Interviewer: What is the target?

Designer: A bacterial DUF35 domain-containing protein, possibly just one domain of it.

Interviewer: And the site?

Designer: A set of strands bearing Val10, Ile20, Glu44, Phe46 and Phe57, along with the loop from Thr12 to Gly18 and another carrying Leu48. The structures and binding effects here are computed estimates that only experiments could confirm.

Interviewer: The target's sequence is: MAAIYKVSYVVTGEDHPGAILNVDHMPEVGEKVELGRRRFVVVEVFELVPPRGEFHFLHATLAADDE

The binder, a nanobody, starts as: QVQLVESGGGLAKPGGSLRLSCVATGTSYRIILMGWYRQAPGKDRELVAEIFISGITRYADSVKGRFTISRDDAKNAVYLQMSDLKSEDTAVYYCNIRLLSIDGGIVSLYKYWGQGTRVTVSS

This is the structural model for those sequences.
């Protein structure tokens, strides 16, 4: 079974609900992420807890990508 | 039950200083983000400063160089050192946090607000 990355996305600079998503890749700084109809860029990634089987638990900080 | 207890507000003169504190109780979960918003009469609430558990900070342009945010994770506390206060800093200041829980492989993200502490800057 392929690895599953459970990512907590939190937006910097504004009061945004964020999101928890399962993705099939390690998020990377500079990566573009769409939440709803808005686009963001990943500015920070770190591991929340050690992996548990095929599950990886990560946090990604998002900044608005308005341009 | 999560509670946010704010303190440190009050009356200041222009050019003065205040230090706001906010302590989160009732949780053992990781606090990913702590910060301060403010709302002046007749205006929308705006972000003042925030600090992620990683130490990354962000400030509103209007407070850069005058305010400093910090956190103490042992106490689940966030602080706002306000210096060179101006009349336009008059507002109710609200503590805000984002909690992250990982329970049985389920990741959850929660948001909590304090009740607010008033800051008045006037001669």
């Amino acid at each position: 079974m392929a690895a599953i990355y459970k990512v907590s996305y939190v937006v910097t600079g504004e009061d945004h609900p964020g999101a928890i998503l399962n993705v099939d890749h390690m998020p990377e700084v500079g990566e573009k992420v769409e939440l709803g109809r808005r686009r963001f860029v990943v500015v920070e990634v770190f591991e929340l807890v050690p992996p548990r089987g095929e599950f990886h638990f990560l946090h990604a900080t998002l900044a608005a990508d308005d341009e | 039950q999560v509670q946010l207890v704010e303190s440190g507000g009050g009356l200041a003169k222009p050019g003065g200083s205040l230090r706001l504190s906010c302590v989160a109780t009732g949780t053992s979960y990781r606090i990913i983000l702590m910060g301060w918003y403010r709302q002046a009469p007749g205006k929308d609430r705006e972000l003042v400063a925030e600090i992620f558990i990683s130490g990354i900070t962000r400030y509103a342009d209007s407070v850069k160089g005058r305010f400093t945010i910090s956190r103490d994770d042992a106490k689940n506390a966030v602080y706002l050192q306000m210096s060179d206060l101006k009349s336009e800093d008059t507002a109710v200041y609200y503590c805000n946090i984002r909690l992250l829980s990982i329970d049985g492989g389920i990741v959850s993200l929660y948001k909590y607000w304090g009740q607010g502490t008033r800051v008045t800057v006037s001669s």

Numbering runs sequentially along each chain, not by an antibody scheme. The first candidate is Ile53→Ala in the binder's CDR2, where isoleucine rests against target Phe46. Is binding improved over the starting design?

Designer: No, predicted binding declines. Ala53 makes no lasting contact, and binder Arg30 lets go of target Leu48. Alanine is probably too short to reach the aromatic ring in this setting. The start remains our working design.

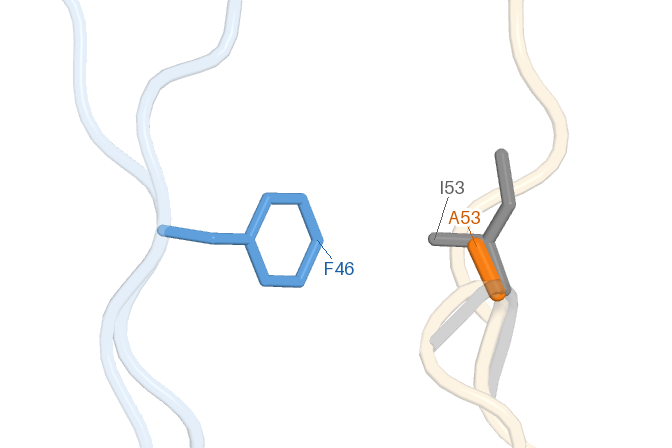
Ile53→Ala beside target Phe46, with the old side chain gray, the new one orange and target residues blue, as in every close-up. Here and below, any dashes link polar atoms that lie close in one sampled model; a bond that most other predictions lack is treated as absent in the text.

Interviewer: Leu100 in CDR3 touches target Leu48. Would Leu100→Val make the binder better?

Designer: Probably, yes, and the edit joins the working design. Val100 still meets Leu48, while binder Leu109 now reaches target Gly18. The shorter side chain may let CDR3 settle closer without giving up its hydrophobic contact.

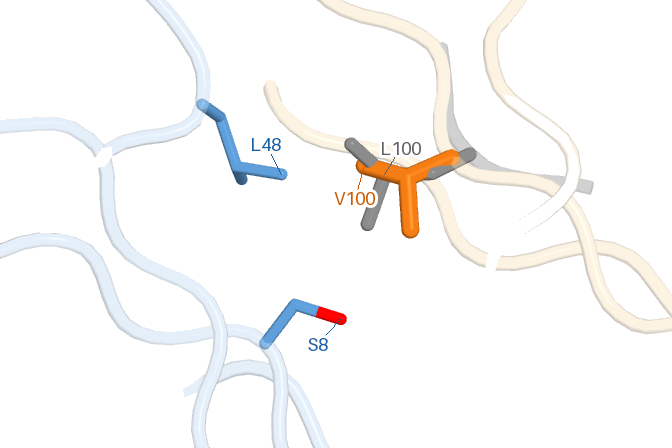
Leu100→Val with target Ser8 and Leu48.

Interviewer: Arg98 in CDR3 hydrogen-bonds to the backbone of target His16 and Pro17. Could Arg98→Tyr cost the binder some grip?

Designer: Yes, the predicted grip loosens, so arginine stays. Tyr98 touches target Val10 and keeps the His16 bond, but loses the one to Pro17. A rigid, neutral ring probably suits this acidic loop less than a flexible, positive side chain.

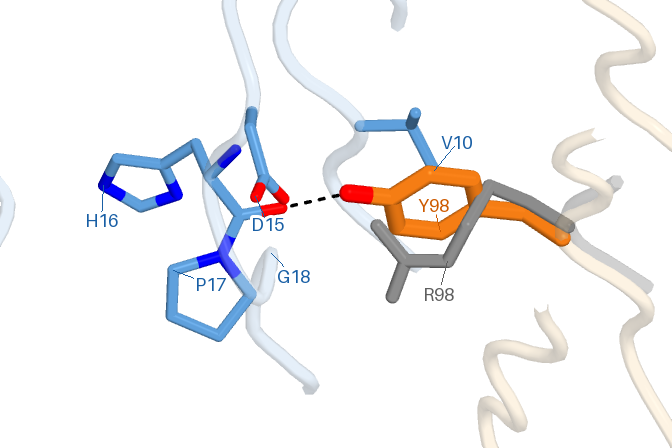
Arg98→Tyr with target Val10 and Asp15 through Gly18.

Interviewer: Glu50 in CDR2 lies against target Thr12, hydrogen-bonding to it and to the Gly13 backbone. Does Glu50→Tyr improve or worsen binding?

Designer: It worsens predicted binding sharply and is dropped. Tyr50 holds Thr12 but loses Gly13, and binder Tyr37 parts from target Asp15. The bulky ring may disturb how that loop sits against the nanobody.

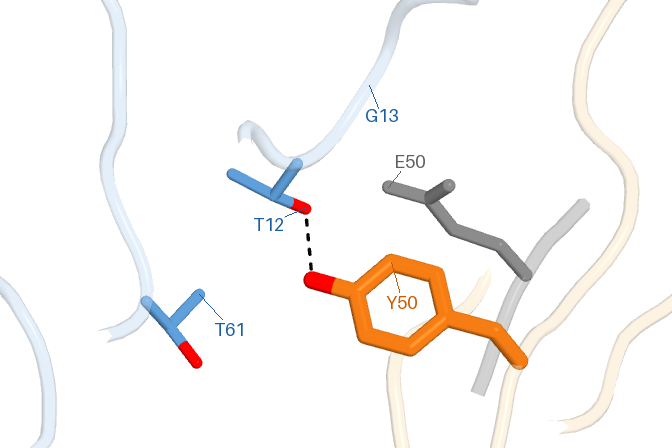
Glu50→Tyr with target Thr12, Gly13 and Thr61.

Interviewer: Next come Phe52→Tyr, Ile102→Ala and Leu109→Ile together. Phe52 in CDR2 touches target Val10, Thr12, His59 and Thr61. In CDR3, Ile102 touches target Leu48, Val49 and Phe57, and Leu109 touches Val10, Gly18 and Ile20. Is binding improved over the working design?

Designer: No, predicted binding is on a par, and none is kept. Tyr52 shifts toward target Val43 and Glu44, Ala102 loses target Phe57, and Ile109 adds target Ser8 and Ala19. Gains and losses may cancel, but the edits cannot be judged separately.

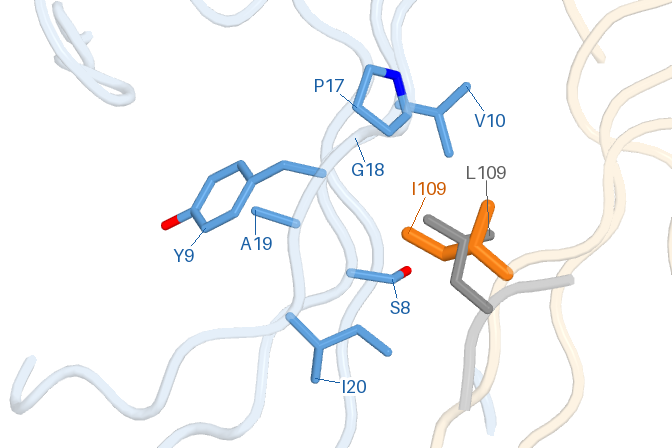
Leu109→Ile with target Ser8 through Val10 and Pro17 through Ile20.

Interviewer: Val107 in CDR3 sits against target Lys6, Ile20 and Phe57. Would Val107→Ile make the binder better?

Designer: Probably, yes, so it is carried forward. Ile107 keeps Lys6 and Ile20 and trades Phe57 for Leu48. Elsewhere, binder Leu33 meets target Val10 and Thr12, while binder Tyr37 moves from target Asp15 to Gly13. The extra carbon plausibly fills this largely hydrophobic patch better.

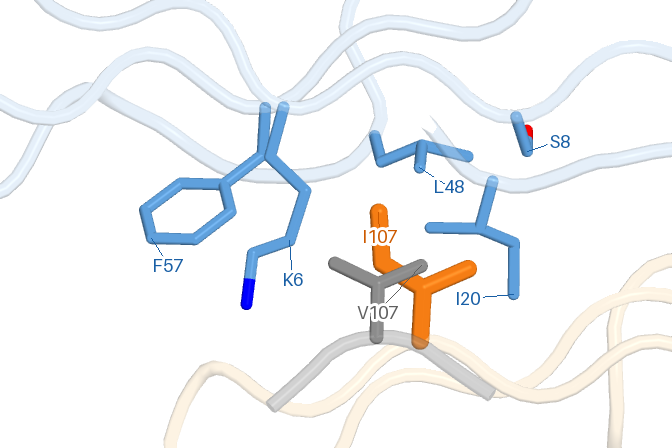
Val107→Ile with target Lys6, Ser8, Ile20, Leu48 and Phe57.

Interviewer: Now Ser28→Ile, Phe52→Thr and Lys111→Asn. Ser28 in CDR1 has no stable contact, Phe52 currently touches target Thr12, Val43, Glu44 and Thr61, and Lys111 in CDR3 forms a salt bridge with target Asp15. Could these cost some grip?

Designer: No, the predicted grip tightens, and all three enter the working design. Thr52 hydrogen-bonds to Glu44, Asn111 hydrogen-bonds to Asp15, and Ile28 still has no steady partner. Binder Tyr29 takes over from Arg30 at target Leu48, and binder Ile32 reaches target Val10. A small hydroxyl side chain suits a neighboring carboxylate, though no single edit can claim the gain.

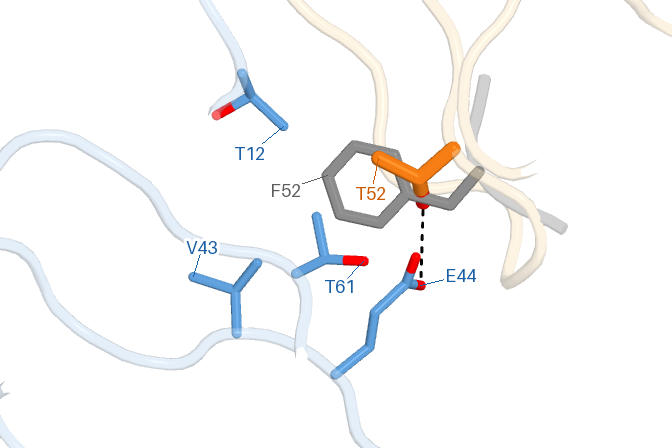
Phe52→Thr with target Thr12, Val43, Glu44 and Thr61.

Interviewer: Take Arg58→His, Gly105→Leu and Ile107→Met. Arg58 in CDR2 touches target Gly13. Gly105 in CDR3 only grazes target Lys6, Arg52 and Phe57, and Ile107 meets target Lys6, Ile20 and Leu48. Does the set improve or worsen binding?

Designer: It worsens it in the prediction, so we leave it behind. His58 keeps Gly13, Leu105 finds target Phe55, and Met107 spreads onto target Val7, Ser8 and Phe57. However, binder Tyr29, Arg98 and Asn111 lose hydrogen bonds to target Leu48, Glu14 and Asp15, respectively. Added bulk may shift the binder enough to outweigh the new contacts, even a salt bridge from Arg98 to Asp15.

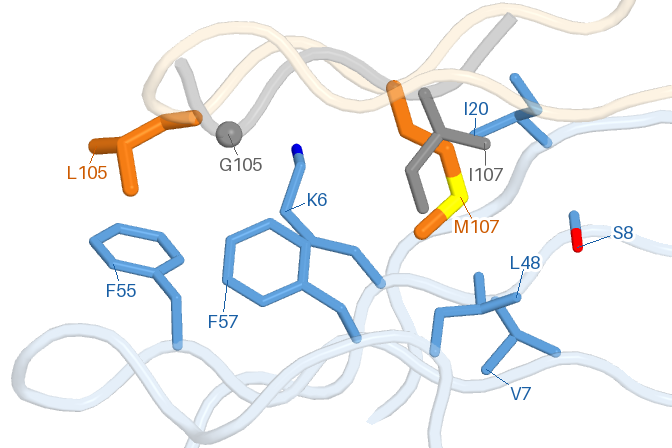
Ile107→Met and Gly105→Leu with target Lys6, Val7, Ser8, Ile20, Leu48, Phe55 and Phe57.

Interviewer: Ser54 in CDR2 hydrogen-bonds to target Glu44 through both backbone and side chain. Does Ser54→Ala bind better than the working design?

Designer: No, the two are predicted to be level, and serine stays. Ala54 keeps the backbone bond and rests against Glu44. The hydroxyl seems dispensable, perhaps because binder Thr52 also serves that carboxylate.

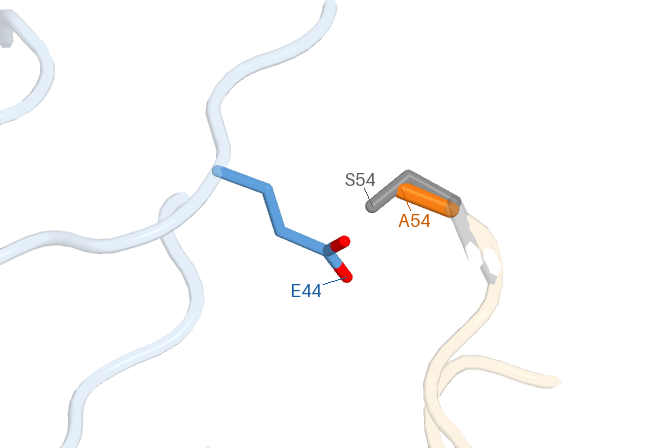
Ser54→Ala beside target Glu44.

Interviewer: Ile32 in CDR1 nestles among target Val10, Phe46 and His59. Would Ile32→His make the binder better?

Designer: Probably not; it looks far worse, and isoleucine stays. His32 holds none of those contacts and makes no steady new ones. A flat, polar ring is likely a poor substitute for branched hydrocarbon on this mostly nonpolar surface.

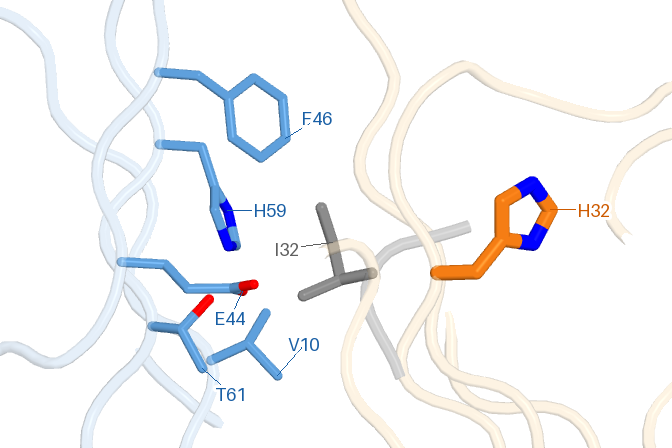
Ile32→His with target Val10, Glu44, Phe46, His59 and Thr61.

Interviewer: Binder Arg98 now touches target Val10 and hydrogen-bonds to the backbone of Glu14 and His16. Could Arg98→Asp cost some grip?

Designer: Yes, the predicted grip loosens greatly, so the edit is set aside. Asp98 keeps only Val10, and binder Asn111 loses target Asp15. Aspartate cannot donate hydrogen bonds to backbone carbonyls, and its charge is probably repelled by Glu14 and Asp15.

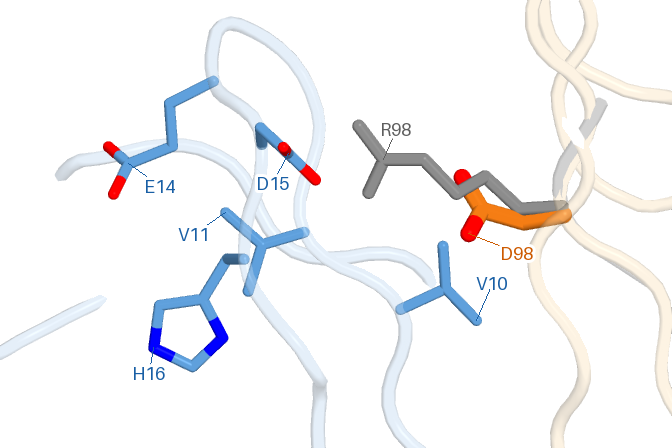
Arg98→Asp with target Val10, Val11, Glu14, Asp15 and His16.

Interviewer: Ile56 in CDR2 leans on target Val43. Does Ile56→Val improve or worsen binding?

Designer: Neither; it looks neutral in the prediction, and the working design stands. Val56 falls short of Val43, which suggests that this contact contributes little.

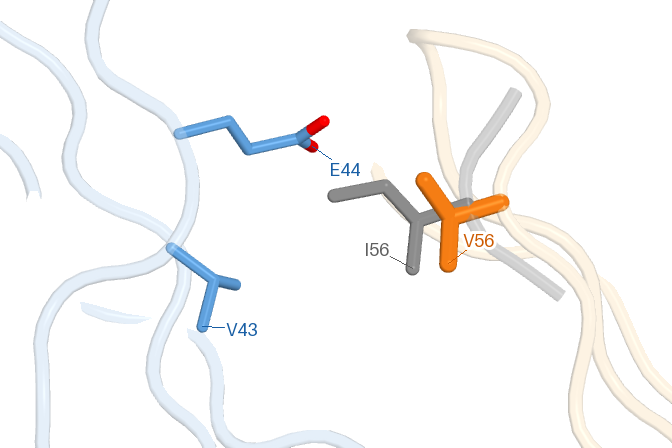
Ile56→Val with target Val43 and Glu44.

Interviewer: Back to binder Arg98, with its contacts to target Val10, Glu14 and His16. Is binding improved with Arg98→Lys?

Designer: No, predicted binding is comparable, and we keep arginine. Lys98 retains Val10 and exchanges the backbone bonds for a salt bridge with target Asp15. Taken with tyrosine and aspartate, this suggests that a long, positive side chain matters more than its exact partners.

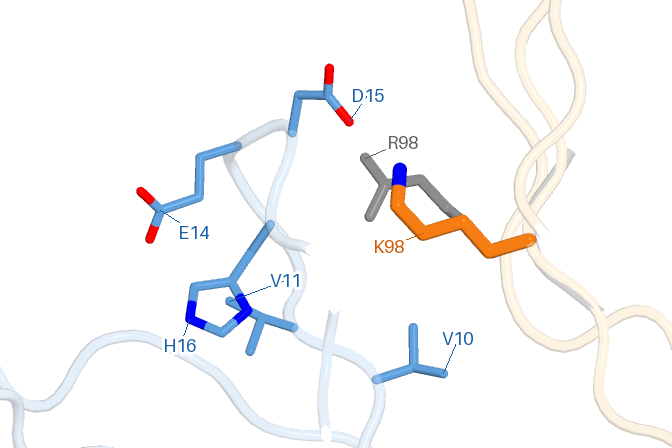
Arg98→Lys with target Val10, Val11, Glu14, Asp15 and His16.

Interviewer: Tyr29 in CDR1 lies against target Leu48 and hydrogen-bonds to its backbone. Would Tyr29→Glu make the binder better?

Designer: Probably not; it looks unchanged and is not adopted. Glu29 has no lasting contact, but binder Arg30 resumes bonding to the Leu48 backbone, which may compensate.

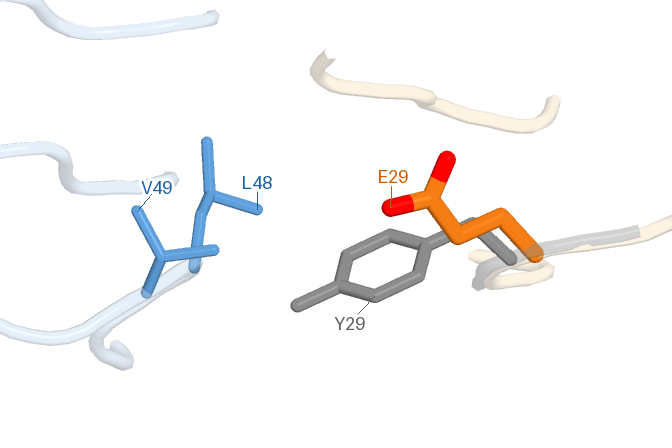
Tyr29→Glu with target Leu48 and Val49.

Interviewer: Consider Leu33→Ala, Ile53→Thr and Ile107→Pro. Leu33 in CDR1 touches target Val10 and Thr12, Ile53 touches target Phe46, and Ile107 touches target Lys6, Ile20 and Leu48. Could these cost some grip?

Designer: Yes, the predicted grip is much weaker, and all are discarded. Ala33 loses Val10 and only brushes Thr12, Thr53 keeps Phe46, and Pro107 loses Leu48. Binder Tyr29 also loses its bond to Leu48. Thinner hydrophobic contact and proline's backbone constraint could both contribute, but we cannot apportion the loss.

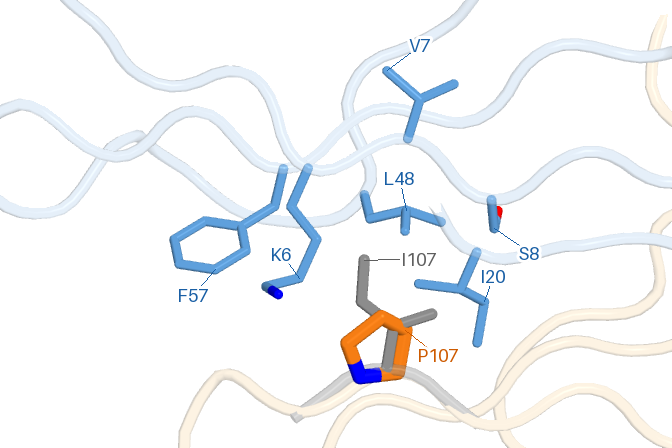
Ile107→Pro with target Lys6, Val7, Ser8, Ile20, Leu48 and Phe57.

Interviewer: Binder Ile53 still rests on target Phe46. In the present working design, does Ile53→Ala improve or worsen binding?

Designer: Neither; this time it is predicted to be neutral, and isoleucine stays. Ala53 now reaches Phe46, and its backbone hydrogen-bonds to target Glu44. The intervening edits may have brought CDR2 closer, so the same edit can fare differently as its surroundings change.

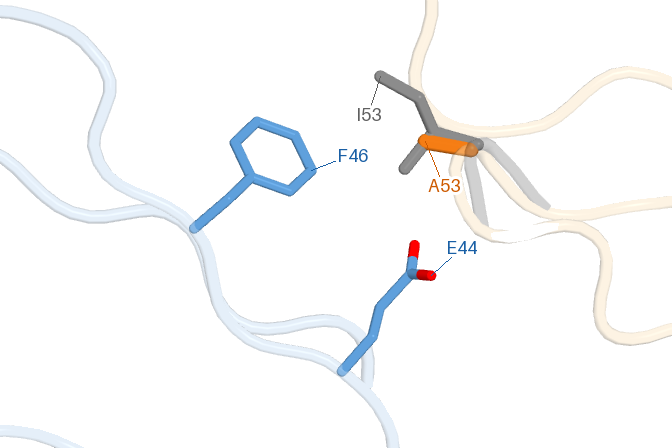
Ile53→Ala with target Glu44 and Phe46.

Interviewer: Which design comes out best overall?

Designer: The one carrying Ser28→Ile, Phe52→Thr, Leu100→Val, Val107→Ile and Lys111→Asn. It is predicted to bind far better than the start, with a confidently modelled interface.

Its sequence is: QVQLVESGGGLAKPGGSLRLSCVATGTIYRIILMGWYRQAPGKDRELVAEITISGITRYADSVKGRFTISRDDAKNAVYLQMSDLKSEDTAVYYCNIRLVSIDGGIISLYNYWGQGTRVTVSS

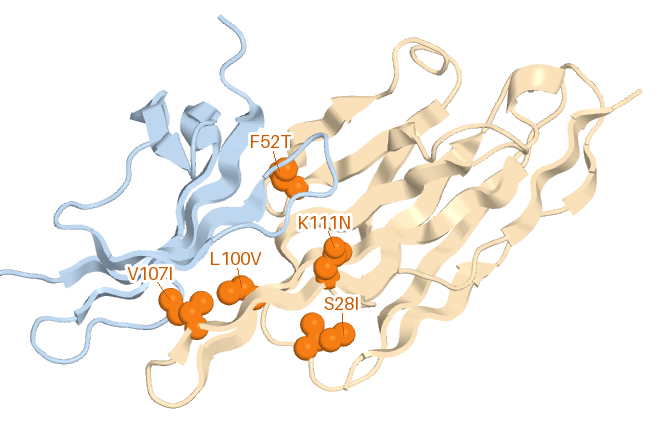
The final complex, with the target pale blue, the binder pale orange and side chains that differ from the start as orange spheres.

Interviewer: So what does this target want from a binder?

Designer: The predictions favor well-fitted aliphatic side chains on its hydrophobic surface: binder Ile32 against target Val10 and Phe46, Val100 against target Leu48, and Ile107 against target Lys6, Ile20 and Leu48. Binder Leu33, Ile102 and Leu109 extend that cover, though none is tested alone.

At the target's acidic loop, they favor arginine or lysine at binder position 98, with binder Glu50 holding the Gly13 backbone. Binder Thr52 and Asn111 provide hydrogen bonds to target Glu44 and Asp15, but their benefit is seen only as part of a group. Binder positions 29, 54 and 56 look more tolerant, and 53 depends on context.

The predictions argue against histidine at binder position 32, tyrosine at 50, and tyrosine or especially aspartate at 98. They also caution against adding bulk just to reach more of the target, since wider contact can come at the expense of existing hydrogen bonds.